The target was a serine aminopeptidase S33 domain-containing protein from Pentapetalae.

Target sequence: MGTATSTMAAKLAFFPPNPPSYTVVTDESTGKMRISAEMMRHRRDEEIEVVKIMTRRGNEIVGMYIKHPTAKLTVLYSHGNATDIGQMFIIYNELSHHLNVNLMGYDYSGYGRSSGKPSEQETYADIEAAYNWLRETCGTKDERIILYGQSVGSGPSLELASRLPRLRALVLHSPFLSGLRVMYHVKHSFWFDIFKNIEKIQLVDCPVLVIHGTDDKVVDISHGKQLWELSKEKYEPLWLKGGSHCNLEMFPEYLPHLRKFIGAIEKLPVPQFRRHSVSDDHKKDKQQLDPKKSSSWIGSRHSTECVTSRDNSRKMNIGHRSGKARNSTDSFDRARNSFDRLGEMVRSVRLCNVDCVKNAVAEA

Starting minibinder sequence: GFEEELYNFVMFEGDSDDDNDEEYVRRKMFLFAFLMGLFEANSEGMSEKEKRKGFKEFARVARRIKRQIKESLQ

Here is the predicted structure of the unmutated complex.
């Protein structure tokens, strides 16, 4: 019972690519690992370190650490659903290059070449393992770390951020309030919900940037707006007109806004034992930093949205053959069989269109 | 157990014998699967008393969501 139901929950919430988009290849002479994927692009001066990291829950996750020669900050990136770090590499490389940051990407348990099966609790252990690797192996201090959470990645990112009072900053890209709230309109938090970001955002002490598309049909923009409203240290949000769930990186405003954000947070004092600013009522006249415009690079001035993927969410209007009258003795078995059929049907729904991102990058 | 109880609640509670529209039935079955998955993912380690107390909240959420489903199909 519990094992079958746990498998069903994972199938309803997580869609790792199958097969993974990459393999891990070890150089026998040096022991150095690399990721082998057809669409990888390398900068000439870039150093990429591939690692395998054990989590506290017993899984081994694969990480990719991109070093930038002049970086002062490190982004720990938690990617969205329906992708892995092999597919994300192009975006990671562009972000590291254009933002002048180190970037650590990793695959959750059950994604890519990471072991185990995905679950909410596994993602919390997975980000913690990547974070500890940065702290212990690279010597990276919390005040030099930016957590970046895309979609489902907002869950582990917020959970970790809620426990790190010295964290430099948090970026939420197409985030959601909670798992249940993505599917249904509910106003209250329930104990059985997953990824209850709405409960954690109030515990985050660092500056928060929210990025969300106005036309997101997977996670309505109201999720990002409410998370921004609830955050304690707000940065100017980026509401991308016409943006969907998976194409925000293609908008000309994306990189300049992130550059402005990073420039602003680099100038802030090193976090310390600061007191609650809630007791200070003079915040009415807060001047915002206005960094200079910057060039956009990853995309063009013309946004190239995912072709035809404007609405990939719900086209399941096919009839089904269930609905025969319930038999009292077999109703339990019929419900169990319905689980299998429903699981297969829900799995056909993509939460993020990776092909859209690949097409947009190829056109650039 | 809780699985059968939730199934009977989602599929039948508050509905008439004539509430057999295929789309409504399909959406109720998805709701049941989704809520059951959430319950089992988050109830590990709970006592039976704790599970029973928490189950009342499921019933309230299910009733609200079923109403929303019915309204969206009108």
């Amino acid at each position: 019972m519990g094992t079958a139901t746990s498998t069903m929950a994972a199938k309803l919430a997580f869609f790792p690519p199958n097969p993974p988009s990459y393999t891990v290849v070890t150089d026998e002479s040096t022991g150095k690992m690399r990721i082998s994927a057809e669409m990888m692009r390398h900068r000439r001066d870039e150093e990429i370190e591939v690692v395998k990291i054990m989590t506290r829950r017993g899984n081994e996750i694969v990480g990719m650490y991109i070093k930038h020669p002049t970086a002062k900050l490190t982004v720990l990136y938690s990617h969205g659903n329906a992708t892995d770090i092999g597919q994300m590499f192009i975006i990671y490389n562009e972000l590291s290059h254009h933002l002048n940051v180190n970037l650590m990407g990793y695959d959750y348990s059950g994604y890519g070449r990471s072991s185990g099966k995905p679950s909410e609790q596994e993602t919390y252990a997975d980000i913690e393992a990547a974070y500890n690797w940065l702290r212990e192996t690279c010597g990276t201090k919390d005040e030099r770390i930016i957590l970046y959470g895309q979609s489902v990645g907002s869950g582990p990112s917020l959970e970790l951020a809620s426990r790190l009072p010295r964290l430099r900053a948090l970026v939420l890209h197409s985030p959601f309030l909670s798992g249940l709230r993505v599917m249904y309109h509910v106003k209250h938090s329930f104990w059985f919900d997953i990824f209850k970001n709405i409960e954690k955002i109030q515990l985050v002490d660092c500056p928060v940037l929210v990025i969300h598309g106005t036309d997101d049909k997977v996670v309505d923009i109201s999720h990002g707006k409410q998370l921004w409203e609830l955050s304690k240290e707000k940065y100017e949000p980026l509401w991308l007109k016409g943006g969907s769930h998976c194409n925000l990186e293609m908008f000309p405003e994306y990189l300049p806004h992130l550059r402005k954000f990073i420039g602003a947070i680099e100038k802030l004092p090193v976090p310390q034992f600061r007191r609650h600013s809630v007791s200070d009522d003079h915040k009415k006249d807060k001047q915002q930093l206005d960094p200079k415009k910057s060039s956009s690079w990853i995309g063009s001035r013309h946004s190239t949205e995912c072709v035809t993927s404007r609405d990939n969410s719900r086209k399941m209007n096919i009839g089904h053959r269930s609905g025969k009258a319930r038999n009292s003795t077999d109703s339990f078995d019929r419900a169990r069989n319905s689980f299998d059929r429903l699981g297969e049907m829900v799995r056909s729904v993509r939460l993020c269109n990776v092909d859209c991102v690949k097409n947009a990058v190829a056109e650039a | 157990g809780f699985e059968e109880e939730l199934y009977n609640f989602v599929m039948f509670e508050g509905d008439s014998d004539d509430d057999n529209d295929e789309e409504y039935v399909r959406r109720k079955m998805f709701l049941f699967a989704f809520l059951m998955g959430l319950f089992e993912a988050n109830s590990e380690g709970m006592s039976e008393k704790e599970k029973r107390k928490g189950f009342k909240e499921f019933a309230r959420v299910a009733r609200r969501i079923k109403r929303q489903i019915k309204e969206s199909l009108q």

All structures were computer models, and all effects on binding were predicted from them rather than measured.

## Design 1: L31I

Leu31, in helix 2 of the binder, rested against target Tyr184. Swapping it for isoleucine gave a predicted loss, and the parent was kept. The variant could not be placed reliably on the target, so any reason is tentative: isoleucine branches closer to the backbone and may have fitted this helical site less well.

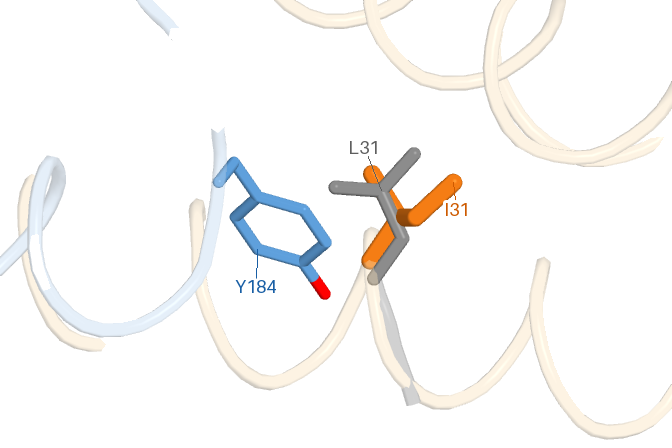
L31I overlaid on the parent's pose near target Tyr184, with the old side chain gray, the new one orange and the target blue. These views use one predicted model apiece and draw its polar contacts as dashes; the description keeps to bonds found in a majority of the models.

## Design 2: E3A

Binder Glu3, in helix 1, lay against target Phe332. E3A left predicted binding level with the parent and was not retained. Alanine made no lasting contact and the binder moved, suggesting that the original contact contributed little.

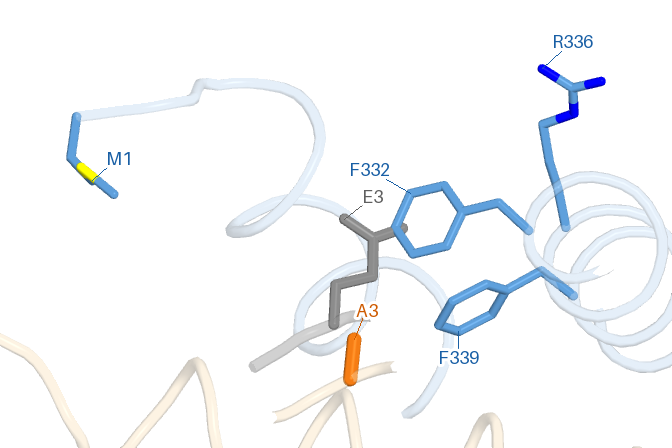
E3A with target Met1, Phe332, Arg336 and Phe339.

## Design 3: F58V

Binder Phe58, in helix 3, touched target Trp191 and Phe192. The F58V variant was predicted to bind far better and became the parent. Valine kept the Phe192 contact in an altered pose, while binder Leu38 parted from target Leu180. The smaller hydrophobic side chain probably relieved crowding beside the target's two large rings.

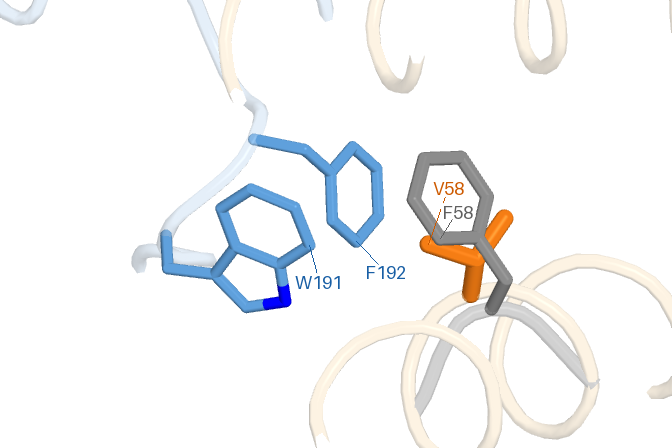
F58V beside target Trp191 and Phe192, with the old binder overlaid on the new pose.

## Design 4: F39W

Binder Phe39, in helix 2, also met target Trp191. With F39W, computed binding came out far weaker than for the parent, and phenylalanine stayed. Tryptophan touched the same residue, but the pose changed. Its larger ring system may have displaced the binder without gaining another partner.

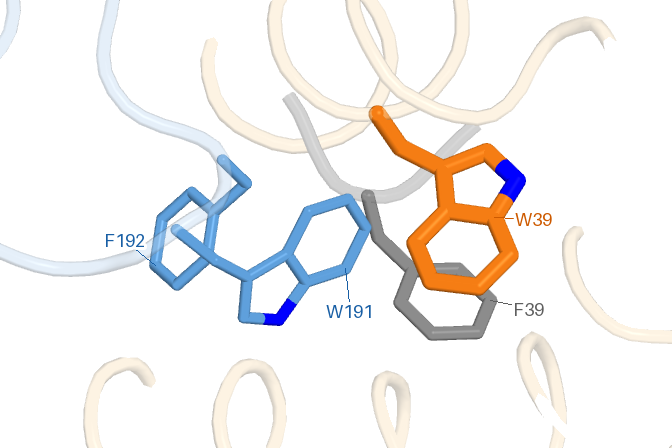
F39W with target Trp191 and Phe192.

## Design 5: N42K

Binder Asn42, in helix 2, contacted target Trp191 and Phe192 and hydrogen-bonded to the latter's backbone. N42K strengthened predicted binding and was carried forward.

Lysine kept both aromatic contacts, reached target Ile194, hydrogen-bonded to the Asp193 backbone and formed a salt bridge with Glu120. As the pose adjusted, binder Phe30 also met target Leu342. Lysine probably suited the site because its hydrocarbon stem could cross a hydrophobic surface and deliver a positive charge to the acid beyond.

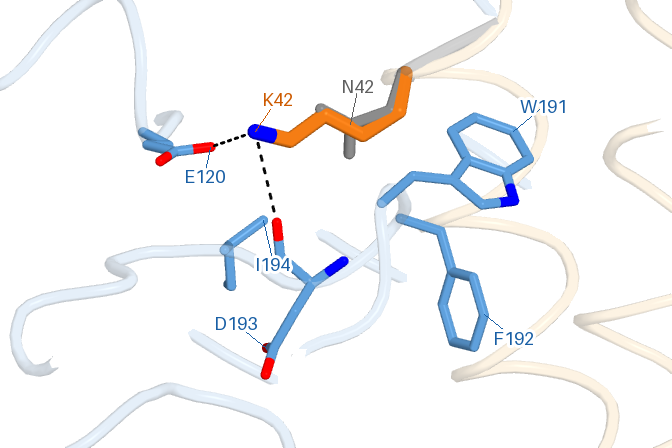
N42K in the new pose, among target Glu120, Trp191, Phe192, Asp193 and Ile194.

## Design 6: F30M/G37M/F39Y

In binder helix 2, Phe30 contacted target Leu12, Met183, Tyr184 and Leu342, Gly37 grazed Thr5 and Ala9, and Phe39 met Trp191. The computed verdict on F30M/G37M/F39Y was a loss, so the parent stood.

In a changed pose, Met30 only brushed target Tyr184 and Val361, Met37 reached Ala9 and Ala13, and Tyr39 stayed on Trp191, joined by binder Glu57. Reduced packing at position 30 or added bulk at 37 or 39 could each have been responsible.

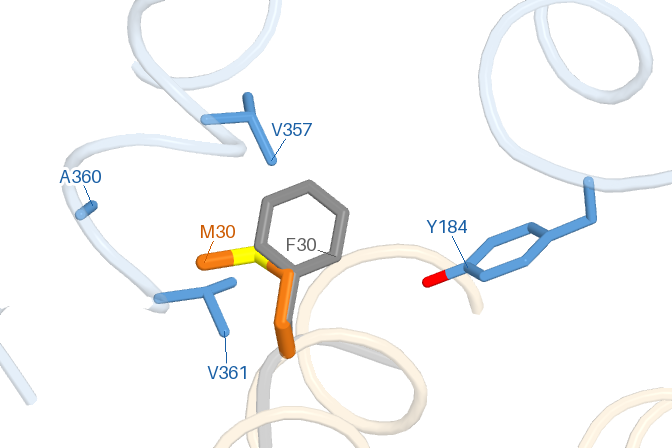
F30M in the new pose, with target Tyr184, Val357, Ala360 and Val361.

## Design 7: E44D

Glu44, in a binder loop, made only glancing contact with target Met1. E44D left modelled binding flat and was set aside. The pose moved and aspartate found no stable partner, so the length of this acidic side chain seemed unimportant.

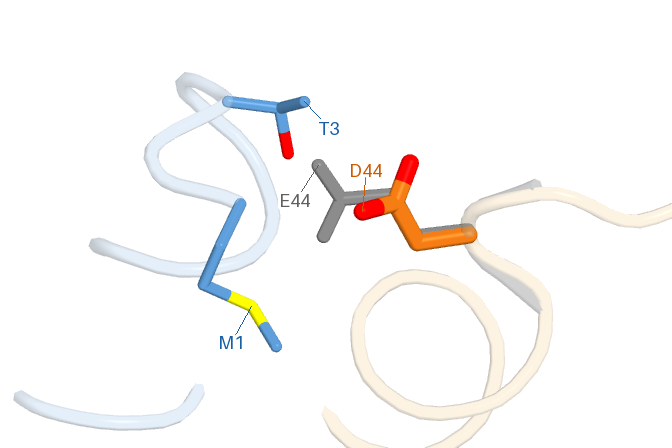
E44D in the new pose, with target Met1 and Thr3.

## Design 8: E22D/F30R/K42N

In binder helix 2, Glu22 had no regular partner, Phe30 lay on the target patch around Met183, and Lys42 paired with target Glu120. The E22D/F30R/K42N variant was predicted to bind worse and was dropped.

Asp22 remained free, while Arg30 touched target Leu12 and formed a salt bridge with Glu363. Asn42 resumed its earlier contacts, without Glu120. As the binder moved, its Leu38 regained target Leu180 and its Gln68 lost a hydrogen bond to the target's His185 backbone. Given design 5, removing lysine was a likely contributor.

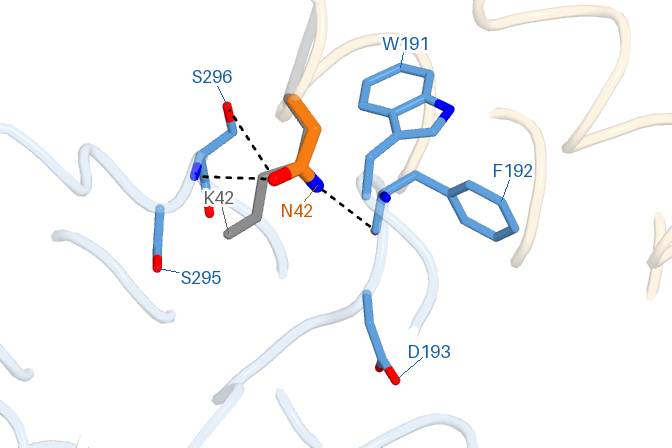
K42N in the new pose, with target Trp191, Phe192 and Asp193.

## Design 9: R26D/K42E/E57I

In binder helix 2, Arg26 lacked a lasting contact and Lys42 bridged to target Glu120; in helix 3, Glu57 leaned on target Phe190. With R26D/K42E/E57I, predicted binding came out far weaker, and the parent remained. No dependable pose emerged. Repulsion between binder Glu42 and target Glu120 was plausible, although the other swaps may have added to the cost.

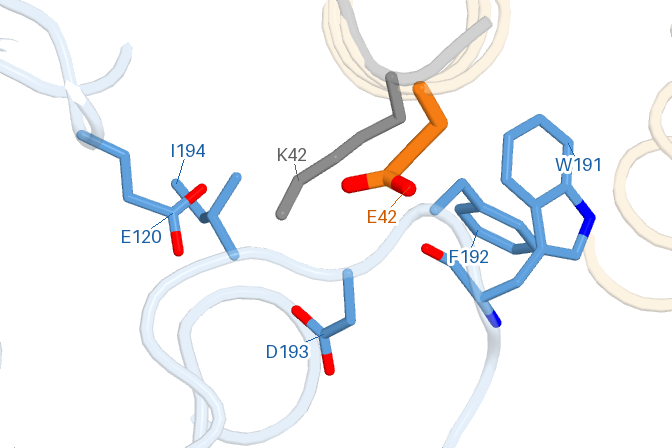
K42E overlaid on the parent's pose, with target Glu120 and Trp191 through Ile194.

## Design 10: F30V

Binder Phe30, which touched target Leu12, Met183, Tyr184 and Leu342, was swapped alone for valine. The predicted result was neutral, and phenylalanine was kept. Valine held only Leu342, while a change of pose let the backbone of binder Leu31 hydrogen-bond to target Tyr184. The ring therefore appeared dispensable, which shifted suspicion in design 6 toward the other swaps.

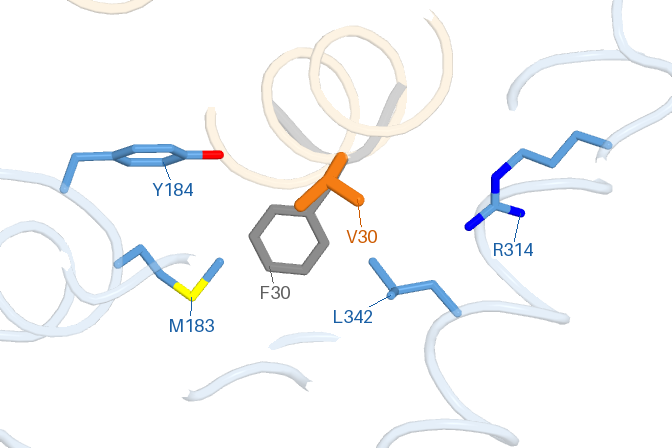
F30V in the new pose, with target Met183, Tyr184, Arg314 and Leu342.

## Design 11: E4D

Binder Glu4, in helix 1, had no persistent contact with the target. E4D left computed binding about where it was and was not adopted. Although the pose changed, aspartate was equally unengaged, consistent with a position outside the interface.

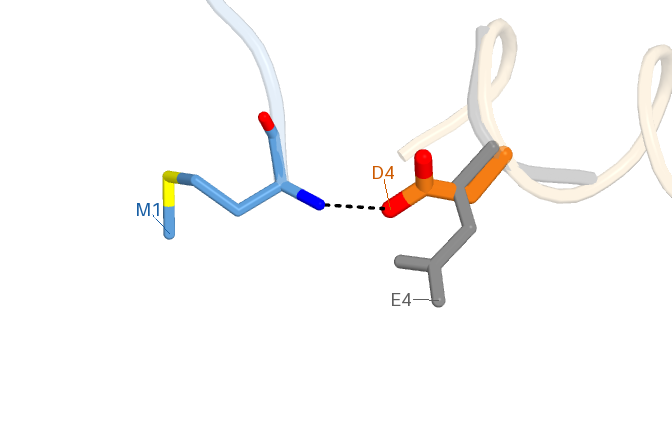
E4D in the new pose, with target Met1.

## Design 12: R27E/F30E/A33L

Along binder helix 2, Arg27 had no settled partner, Phe30 covered the patch around target Met183, and Ala33 touched target Met8. The R27E/F30E/A33L variant was predicted to bind about as well as the parent, which was retained.

Glu27 and Glu30 merely grazed target Lys315 and Tyr184, respectively, and Leu33 stayed on Met8. The repositioned binder added contacts from Glu3 to target Met1 and Phe34 to target Gly179, plus the Leu31 backbone hydrogen bond seen in design 10. These may have offset any cost of losing the ring.

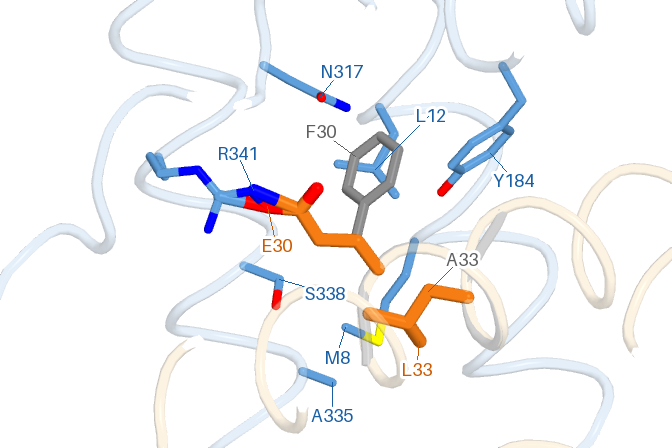
F30E/A33L in the new pose, with target residues including Met8, Leu12 and Tyr184.

## Design 13: M29Y

Binder Met29, in helix 2, did not consistently touch the target in the parent. With M29Y, modelled binding came out about equal, and methionine stayed. Tyrosine also went unpaired. A shift brought binder Glu40 against target Ser6, apparently to little effect.

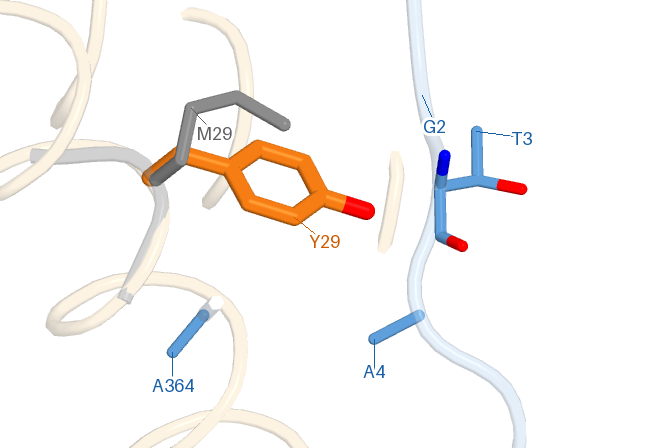
M29Y in the new pose, with target Gly2, Thr3, Ala4 and Ala364.

## Design 14: F9I/D21S/A33Q

Binder Phe9, in helix 1, and Asp21, in a loop, had no stable target partners, whereas Ala33 met target Met8. Together, F9I/D21S/A33Q raised predicted binding, and all three swaps entered the parent.

The pose changed, but Ile9 and Ser21 stayed unengaged and Gln33 still touched Met8. The contacts did not explain the gain, and no single swap could be credited.

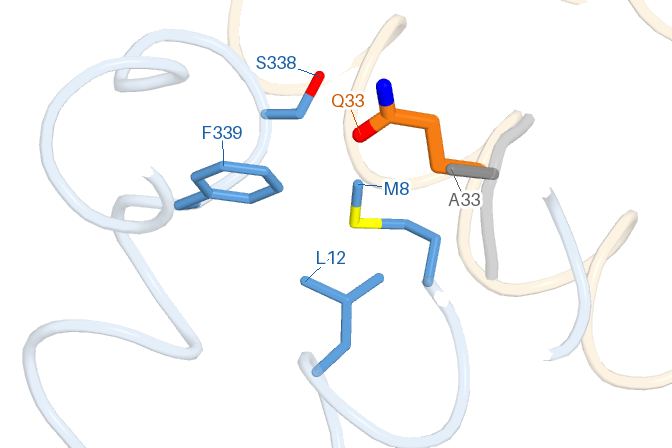
A33Q with target Met8, Leu12, Ser338 and Phe339.

## Design 15: R27V/K42T/I65V

Binder Arg27 had no regular contact, Lys42 paired with target Glu120, and Ile65, in helix 3, rested on target Tyr184 and Val186. The computed verdict on R27V/K42T/I65V was a large loss, leaving the parent in place. The variant's placement was uncertain. Short, uncharged threonine could not replace lysine's salt bridge, and valine may have loosened packing at position 65, but neither effect was isolated.

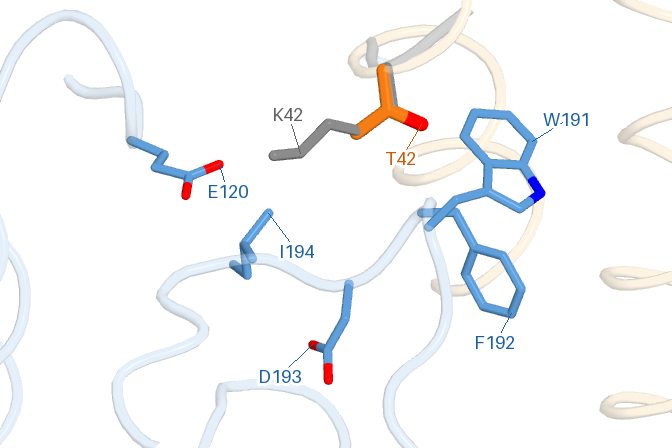
K42T overlaid on the parent's pose, with target Glu120 and Trp191 through Ile194.

## Design 16: E23L

Binder Glu23, in helix 2, made no sustained target contact. E23L left predicted binding essentially unchanged and was not kept. Leucine found no partner either, so its hydrophobic surface presumably had nothing on the target to bury against.

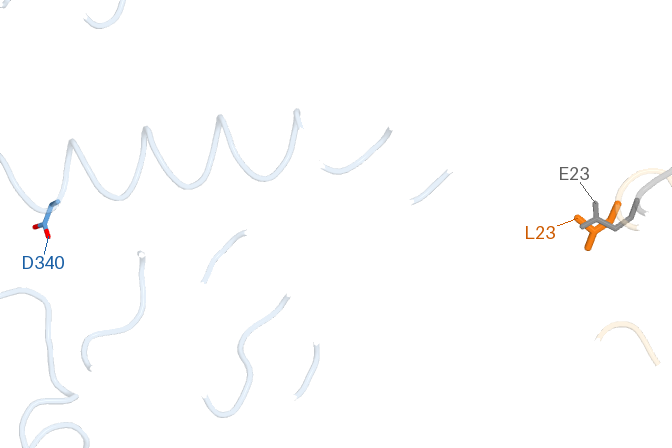
E23L with target Asp340.

## What the target favored

Design 14 was the best overall. It carried F9I/D21S/A33Q/N42K/F58V, had a confidently modelled interface and was predicted to bind far better than the start.

Final sequence: GFEEELYNIVMFEGDSDDDNSEEYVRRKMFLFQFLMGLFEAKSEGMSEKEKRKGFKEVARVARRIKRQIKESLQ

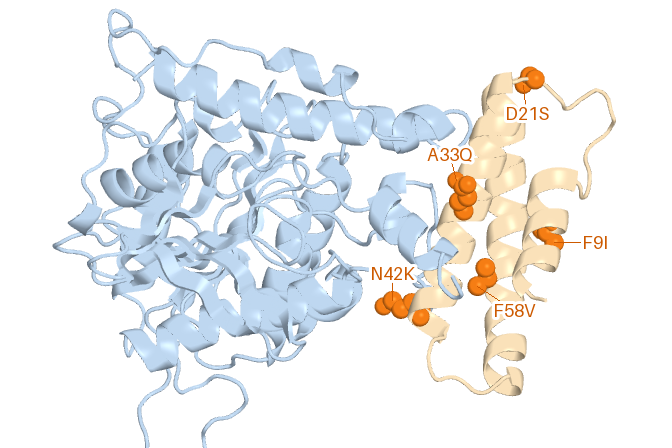
The final complex, with the target pale blue, the binder pale orange and side chains that differ from the start as orange spheres.

The predictions favored a binder that presented hydrophobic side chains from helices 2 and 3. Binder Leu31, Phe34 and Ile65 gathered around target Tyr184, while Leu38, Phe39, Val58 and Val61 covered the target loop bearing Phe190, Trp191, Phe192 and Ile194. Hydrogen bonds joined the binder's Gly54 backbone to target Trp191 and binder Gln68 to the target's His185 backbone, though neither binder position was varied.

The clearest predicted preferences were for a small hydrophobic residue at binder position 58 and a long, positive one at 42, within reach of target Glu120. Position 30 tolerated valine despite its broad contacts, and single swaps at 3, 4, 23, 29 and 44 made little difference. The models argued against isoleucine at 31, a larger ring at 39, phenylalanine at 58 and every combination tried that gave up Lys42.